Designing a minibinder against a Pseudomonas TIGR04255 family protein

The target, a Pseudomonas TIGR04255 family protein or possibly one domain of it: MSAETKLKYQVALFGDFSHVTPDEETLKKCIENFFTLGFMPTPLQEFNGQTSKVEARLGFQSIRNGIVVNILSNRMDIFCNPFPGSNAAGLSLRDFTNESNKIIAKIISVFSLNVRRAGYVTETFLKPLDDAGLEKVKGLMLNSTFNPTGGLTPKEWSVRLVSPVVMERIGSPVNLITNFARSEVQMGDQSGQKEFTTIHVTIDVNMPMEKASFTMDSALIEDFIENSLALQNTVLTNVREIAYG

The starting binder, 93 residues long: MKRYRIRLKGTDIEISNELPEDLLADNASITVYYDREDGKPVPRHAIRVNLFAPPPAWVRIKGKKPPDPDDPDSTRAGTYSRVNPDDVEIEEI

Backbone model:
Amino acid sequence: MSAETKLKYQVALFGDFSHVTPDEETLKKCIENFFTLGFMPTPLQEFNGQTSKVEARLGFQSIRNGIVVNILSNRMDIFCNPFPGSNAAGLSLRDFTNESNKIIAKIISVFSLNVRRAGYVTETFLKPLDDAGLEKVKGLMLNSTFNPTGGLTPKEWSVRLVSPVVMERIGSPVNLITNFARSEVQMGDQSGQKEFTTIHVTIDVNMPMEKASFTMDSALIEDFIENSLALQNTVLTNVREIAYG
Amino acid sequence: MKRYRIRLKGTDIEISNELPEDLLADNASITVYYDREDGKPVPRHAIRVNLFAPPPAWVRIKGKKPPDPDDPDSTRAGTYSRVNPDDVEIEEI
Repeated sequence: MSAETKLKYQVALFGDFSHVTPDEETLKKCIENFFTLGFMPTPLQEFNGQTSKVEARLGFQSIRNGIVVNILSNRMDIFCNPFPGSNAAGLSLRDFTNESNKIIAKIISVFSLNVRRAGYVTETFLKPLDDAGLEKVKGLMLNSTFNPTGGLTPKEWSVRLVSPVVMERIGSPVNLITNFARSEVQMGDQSGQKEFTTIHVTIDVNMPMEKASFTMDSALIEDFIENSLALQNTVLTNVREIAYG
Repeated sequence: MKRYRIRLKGTDIEISNELPEDLLADNASITVYYDREDGKPVPRHAIRVNLFAPPPAWVRIKGKKPPDPDDPDSTRAGTYSRVNPDDVEIEEI
């Protein structure tokens, strides 16, 4: 009996974080403030493809689970890849959210960050589907009576929806971006590999490009993340009913 | 002093042109981002030296290209645990 494969959980925060560099004073702060949360500082290099510049940056790696943090000049990402056999295997989306809120609040406080925009992304592979299951999902998502190729079976298709969502505290619509794609998946480890076909579900809840005057404190970020988790769960529940129901 | 051009296979995404040899070690991870400036894509990535070697397990979509830089999904990141020689093209310069 096959299971869903959780590929990625990710929170993205945007702003000017260029003052966060791995000098000795900063590294002391990291050890003093983040070790009790189970995070250790890790060196990063940021490459800018426009300027070809490489800059030293700061990251964190959890010693408890597979969560990592990258702090770049213009964004910070908290993420993990919770698929079987990974460092984050078995980490639930709820636990990822709880850990993200904790580390974000601490990072913002320690480094006095000004966050202007946020995003929350998950990627999931549904259970492996046979040809009949794939055709069922395609028919429900793409209207089974519309057949412009005269009955040819496509080996690639996707549906992308962008739905505005009101979040009371944000004051402007947030994007709920959902993508559902027929995908061929490979996975493996030291003992071998396997392939299967399924639906790749990408759910990206994000604020549109920032305005110059907008600022998020850690409480507003947590509110965004919690509302985003609720949207993530709603979409996944609905997709599972389509695919498995 | 050796210098390398490292590019993700099947893309125009350049990872580095001066990457030190020790960042090609098994415990390095690369995260690729797509930023935009003045409507143009600006590829950006981070290379992290992990505290622990990643486990050997992996998952990928067969034949998938990186996200389109003009796609609203550009807030997503593609993360590659370990610099796998099969995923990159390496050229000494």

The site consists mostly of β-strands. Binder strand 4 pairs backbone to backbone with the target stretch P43–G49, and strand 5 with target E184–G188. A later binder loop lies against target K8, Q10, R160 and D204. All structures and outcomes here are a model's predictions, not laboratory measurements. Each trial makes swaps in the working design, the best binder so far, and is compared with it.

1. As for I15V/W58I, the binder is predicted to end up binding far worse. No reliable pose emerges. I15, on strand 2, has no stable contact, whereas W58, on strand 5, covers target Q186, M187, G188 and Q193. Isoleucine probably cannot replace that broad ring, though the swaps are not tested separately. Neither is kept.

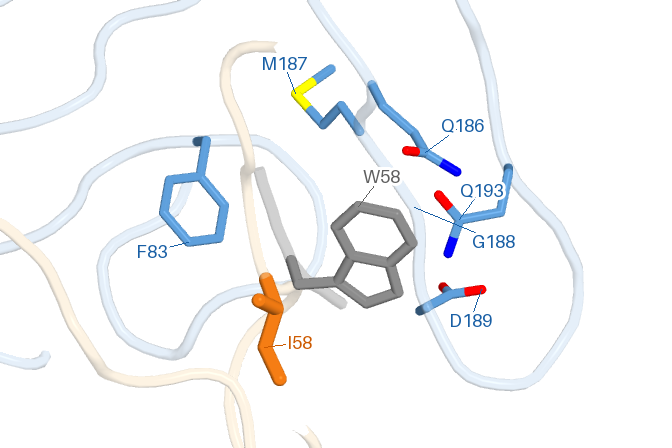
W58I near target Q186, M187 and G188, with the old side chain gray, the new one orange and target residues blue. Dashes in these pictures mark polar contacts in a single prediction; the discussion ignores those that don't recur across predictions.

2. Should E14K/Y33R/R48F/L51M be adopted, the target is expected to be held more weakly. On strand 4, phenylalanine cannot make R48's hydrogen bond to target N70. On strand 3, R33 pairs with target E46 but brings positive charge beside target R75. Loop residue M51 gives up leucine's fit against target M40, T42 and Q61, and K14 has no stable contact. The set is dropped.

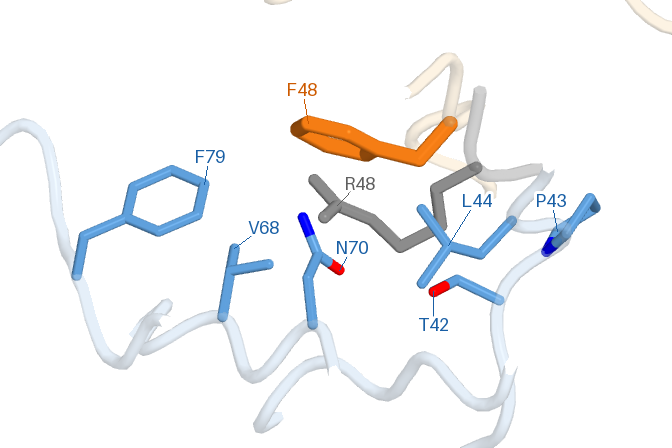
R48F among target T42, L44, N70 and F79.

3. Here is the prediction for E14N/Y33V/D35E/L51K: binding is sharply down. The model cannot place this binder reliably, so explanations are tentative. Valine removes the ring lying on target L72, R75 and D77, and lysine puts charge where leucine meets target M40. Glutamate lengthens the strand 3 side chain that bonds to target N74. Nothing is carried forward.

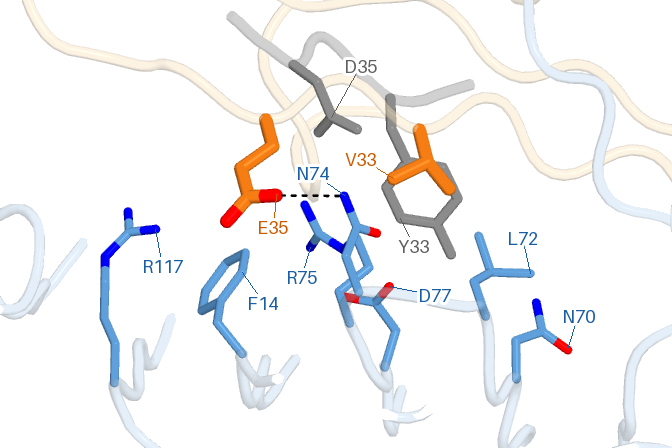
Y33V and D35E near target N70, L72, N74 and R75.

4. Incorporating H45I/P55A/A57P/R60H is predicted to reduce affinity. I45 preserves strand 4's pairing and packing with target F47. On strand 5, P57 adds contact with target F83 and S86, but the shorter H60 loses a side-chain hydrogen bond to target Q186. In the preceding loop, A55 lets go of target S86 and N87. The losses apparently outweigh the gain, and the swaps are discarded.

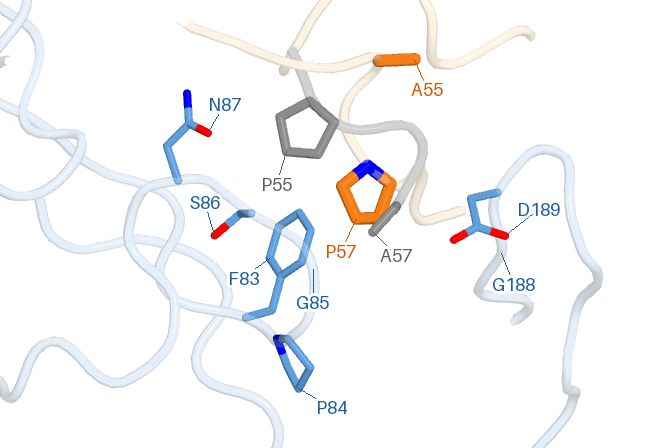
A57P and P55A beside target F83, G85, S86 and N87.

5. As for S16Y/L51A/F52H/K62R, the modelled binder ends up binding worse. Its pose is uncertain. The loop swaps L51A and F52H remove hydrophobic surface that meets target M40 and I63, a plausible cost. K62R retains the charge that pairs with target E195, while S16Y adds bulk to strand 2. The working design stands.

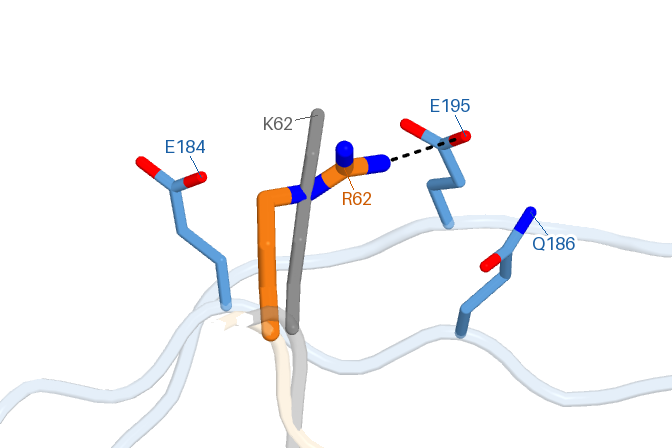
K62R near target E184, Q186 and E195.

6. Should P55Y/P56L/S74R/T75E be adopted, the predicted hold on the target is weaker. No dependable pose is found for these loop swaps. Replacing the prolines that touch target S86, N87 and Q190 may loosen the approach to strand 5. Glutamate also replaces a threonine that hydrogen-bonds to target D204, risking repulsion. None is retained.

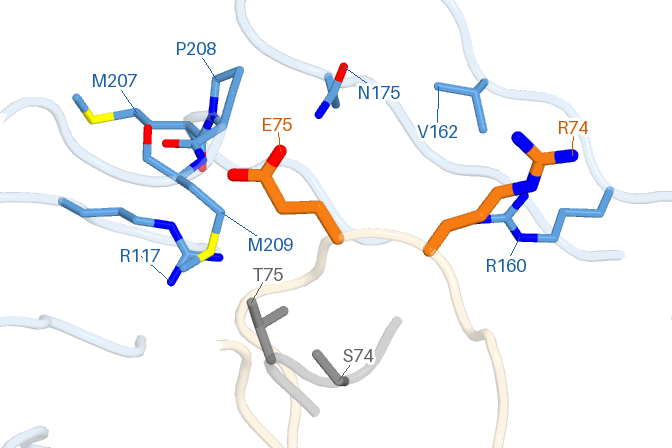
T75E and S74R near target R117, R160 and M209, with the variant laid onto the earlier design's pose.

7. The computed call for P43H/N50Q is that binding is down. H43, on strand 4, keeps the backbone bond to target G49, and loop residue Q50 only grazes target Q61, as asparagine does. These contacts do not explain the decline. Both swaps are dropped.

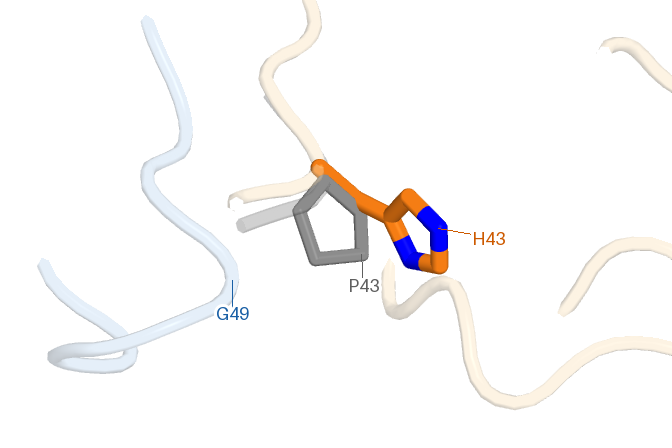
P43H beside target G49.

8. Incorporating P20I/A57V/D71P/S74V is expected to leave affinity about the same. V57 rests on target G85 as alanine does, and loop residue I20 makes no stable contact. In the later loop, P71 trades a salt bridge with target R160 for packing, while V74 reaches target I177. These changes may cancel, and the working design stays.

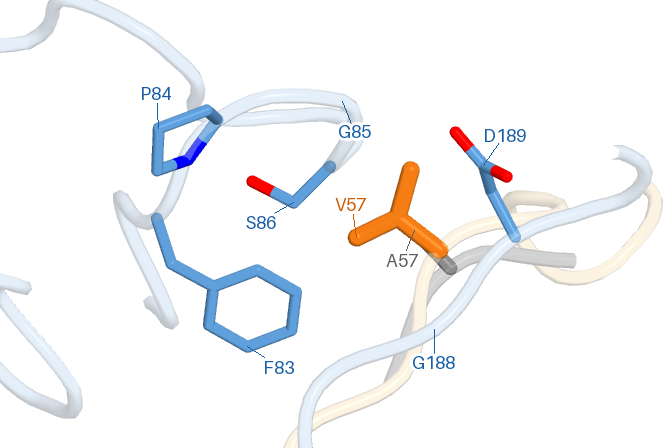
A57V near target F83, G85 and S86.

9. As for I15V/T31Y/H45I/R76D, the binder is predicted to end up binding better. Strand 2 now engages: V15 packs on target F47, G49 and S52, and binder S16 and N17 hydrogen-bond to S52. On strand 3, Y31's ring reaches target N70 and F79, which threonine only brushes. I45 stays on target F47. The loop's charge reversal turns repulsion from target K8 into a salt bridge, but does the opposite at target E123. No swap can be credited alone, and all four enter the working design. Valine's presence here points to W58I as the problem in trial 1.

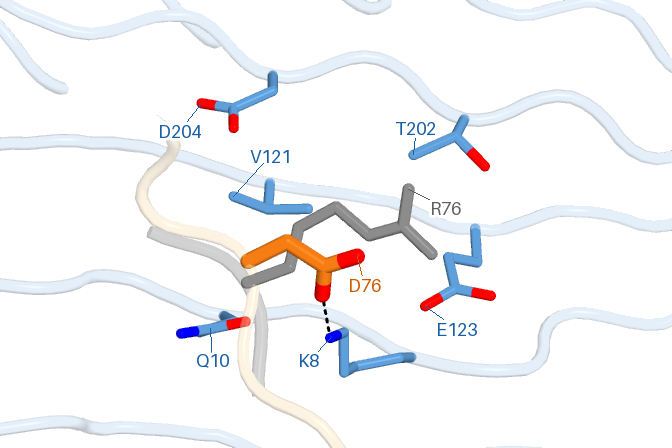
R76D among target K8, Q10, E123 and D204.

10. Should V15I/L23F/Y33K/D76E be adopted, the target is expected to be held more weakly. I15 keeps target F47 but loses G49 and S52, suggesting that valine fits more neatly. Loop residue F23 leaves target Q45, and the longer E76 loses the bridge to target K8. K33 gives up target L72 and sets a positive charge against target R75. The set is rejected.

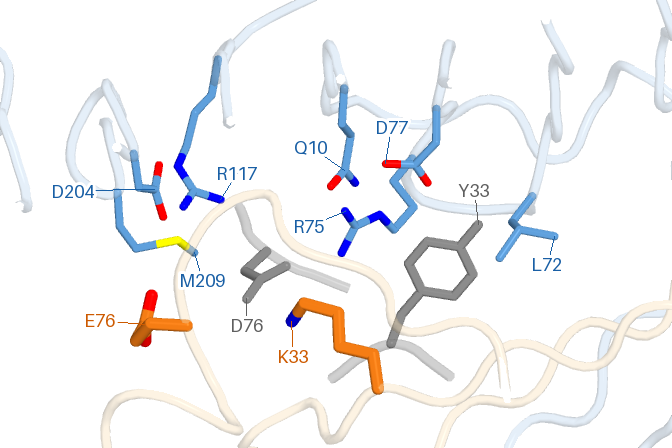
Y33K and D76E near target L72, R75, D77 and D204.

11. The prediction for L19M/E37K is that binding is down. On strand 2, the flexible M19 keeps target F47 but loses Q45, and binder V15 and S16 slip from target S52. Loop position 37 has no stable contact with either charge, so the disturbed strand is the likelier cause. Neither swap is kept.

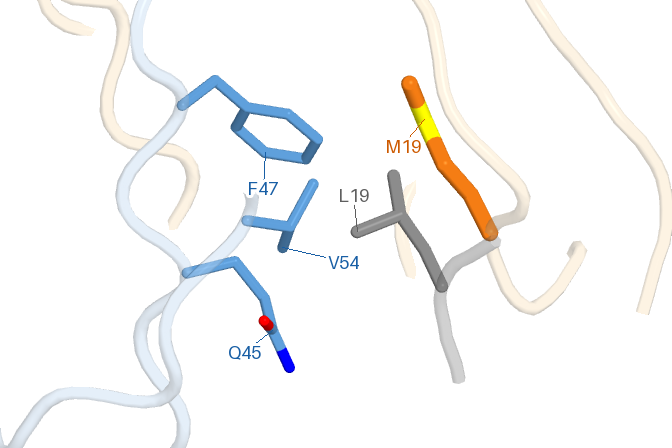
L19M near target Q45, F47 and V54.

12. Incorporating E37D/R48Q is predicted to boost affinity. The shorter, neutral Q48 preserves arginine's hydrogen bonds to target T42 and N70 and packs on target L44 instead of Q61. Its neighbor V49 regains a backbone bond to target P43 that was lost in trial 9. D37 makes no stable contact, so Q48 probably helps by letting strand 4 settle, though it is not tested alone. Both swaps join the working design.

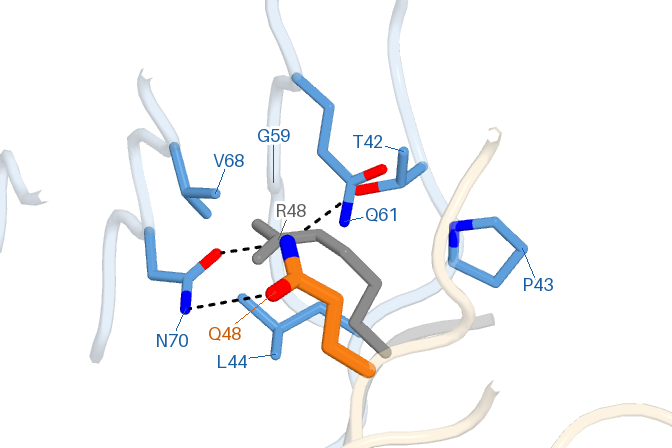
R48Q among target T42, P43, L44 and N70.

13. As for R44K/Q48R/G78S/V83L, the modelled binder ends up binding worse. On strand 4, K44 forms a salt bridge with target E46, and R48 adds bonds to the target backbone at F60 and V69. However, loop residue S78 loses glycine's backbone bond to target D204, and binder I6 and I45 leave target F47. L83 has no stable contact. The extra polar bonds apparently do not compensate, and the set is dropped.

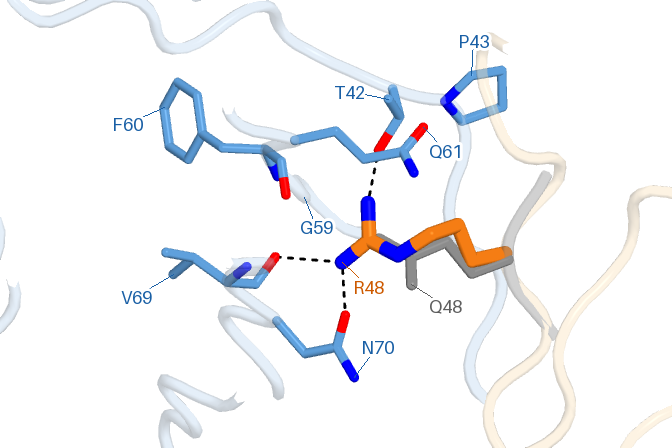
Q48R near target T42, F60, V69 and N70.

14. Should S16E/G78S be adopted, the predicted hold on the target is far weaker. E16 loses strand 2's backbone bond to target S52, and binder V15 leaves target G49 and S52. S78 bonds to target D204 through its side chain in place of its backbone. Glycine may suit this loop better, but the displaced strand could equally be responsible. Neither swap is retained.

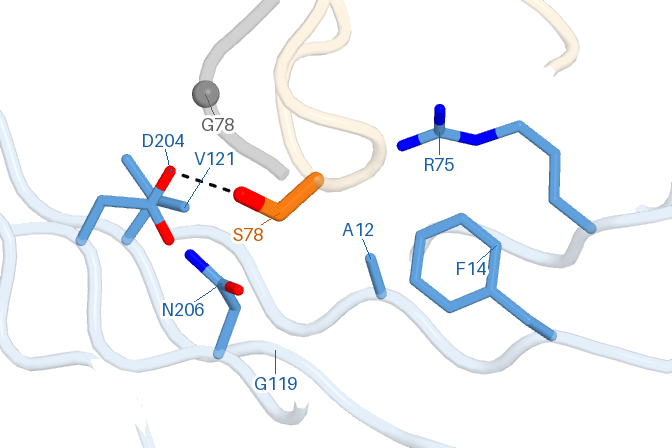
G78S near target F14, R75 and D204, with the old binder laid onto the new pose.

15. The computed call for E18Q/R44K is that binding is down. K44 again pairs with target E46, while position 18, on strand 2, barely meets the target with either residue. These contacts do not explain the result, although binder V15 and S16 also lose target S52. The working design stands.

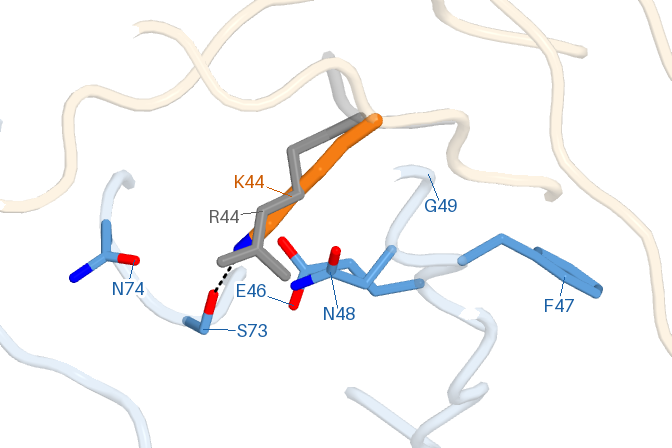
R44K near target E46, N48 and S73.

16. Incorporating L19R/Y31W/K64A/R82P is expected to reduce affinity greatly. R19 loses leucine's packing on target Q45 and F47, and its strand 2 neighbors release target S52. Charge seems poorly suited to this spot beside an aromatic ring. W31 still lies on target F79, and loop positions 64 and 82 have little contact to lose. All are discarded.

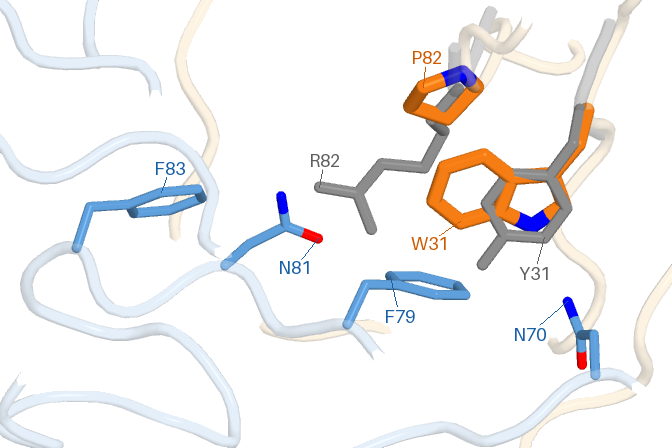
Y31W and R82P near target N70, F79 and F83.

17. As for L19F/Y33L, the binder is predicted to end up binding far worse. The bulkier F19 meets target V54 in place of Q45 and F47. L33 keeps target R75 but loses L72 and, lacking a hydroxyl, the hydrogen bond to target E46. Either change could contribute, and neither is kept.

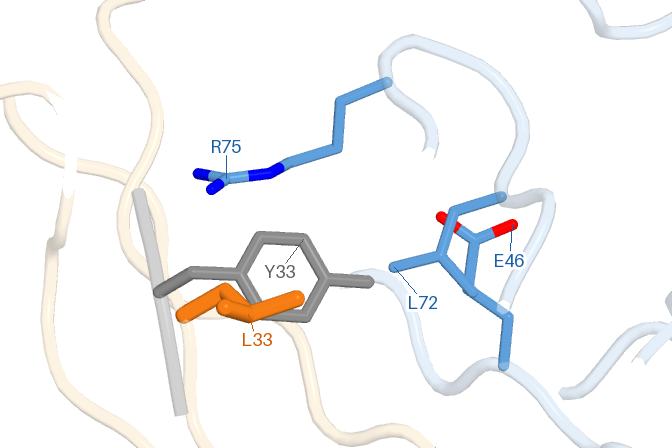
Y33L near target E46, L72 and R75.

18. Should N17D/Y31T be adopted, the target is expected to be held far more weakly. Aspartate lacks the amide with which N17 can donate a hydrogen bond to the backbone of target S52, and strand 2 loses that bond along with packing at target F47 and G49. The small T31 no longer reaches target F79. Both swaps are rejected.

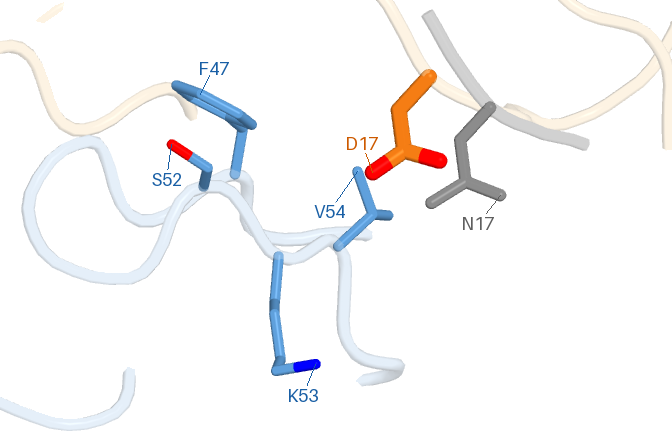
N17D near target F47, S52 and V54.

The best design overall comes from trial 12. It carries I15V/T31Y/E37D/H45I/R48Q/R76D, has a confidently modelled interface and is predicted to bind far better than the starting binder.

Its sequence: MKRYRIRLKGTDIEVSNELPEDLLADNASIYVYYDRDDGKPVPRIAIQVNLFAPPPAWVRIKGKKPPDPDDPDSTDAGTYSRVNPDDVEIEEI

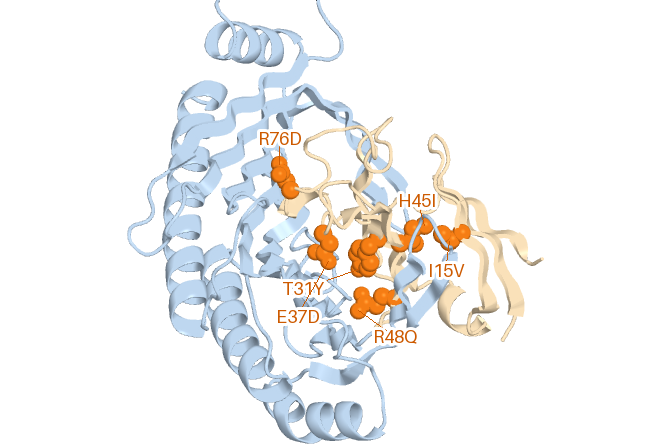
The final complex, with the target pale blue, the binder pale orange and side chains that differ from the start as orange spheres.

The predictions favor a binder that pairs with both target strand edges and encloses target F47. Binder I6, V15, L19, I45 and I47 supply aliphatic side chains around that ring, while S16 and N17 hydrogen-bond to target S52. Strand 4 appears to prefer a neutral amide at 48, facing target T42 and N70, followed by hydrophobic L51 and F52 against target M40 and I63. Strand 5 offers the broad W58 ring, with V59 and I61 on target F125 and K62 just beyond, pairing with target E184 and E195.

Tyrosines at binder positions 31 and 33 suit target F79 and L72/R75, respectively. The later loop does best with G78 and D76, though the aspartate's partner shifts from target K8 to R160 in the final model.

Since swaps come in groups, the cautions are inferences. The predictions disfavor replacing binder L19, L51 or Y33, shrinking W58, placing acids at 16 or 17, and bringing positive charge beside target R75. They also disfavor gaining a salt bridge at the expense of the packing around target F47 and S52.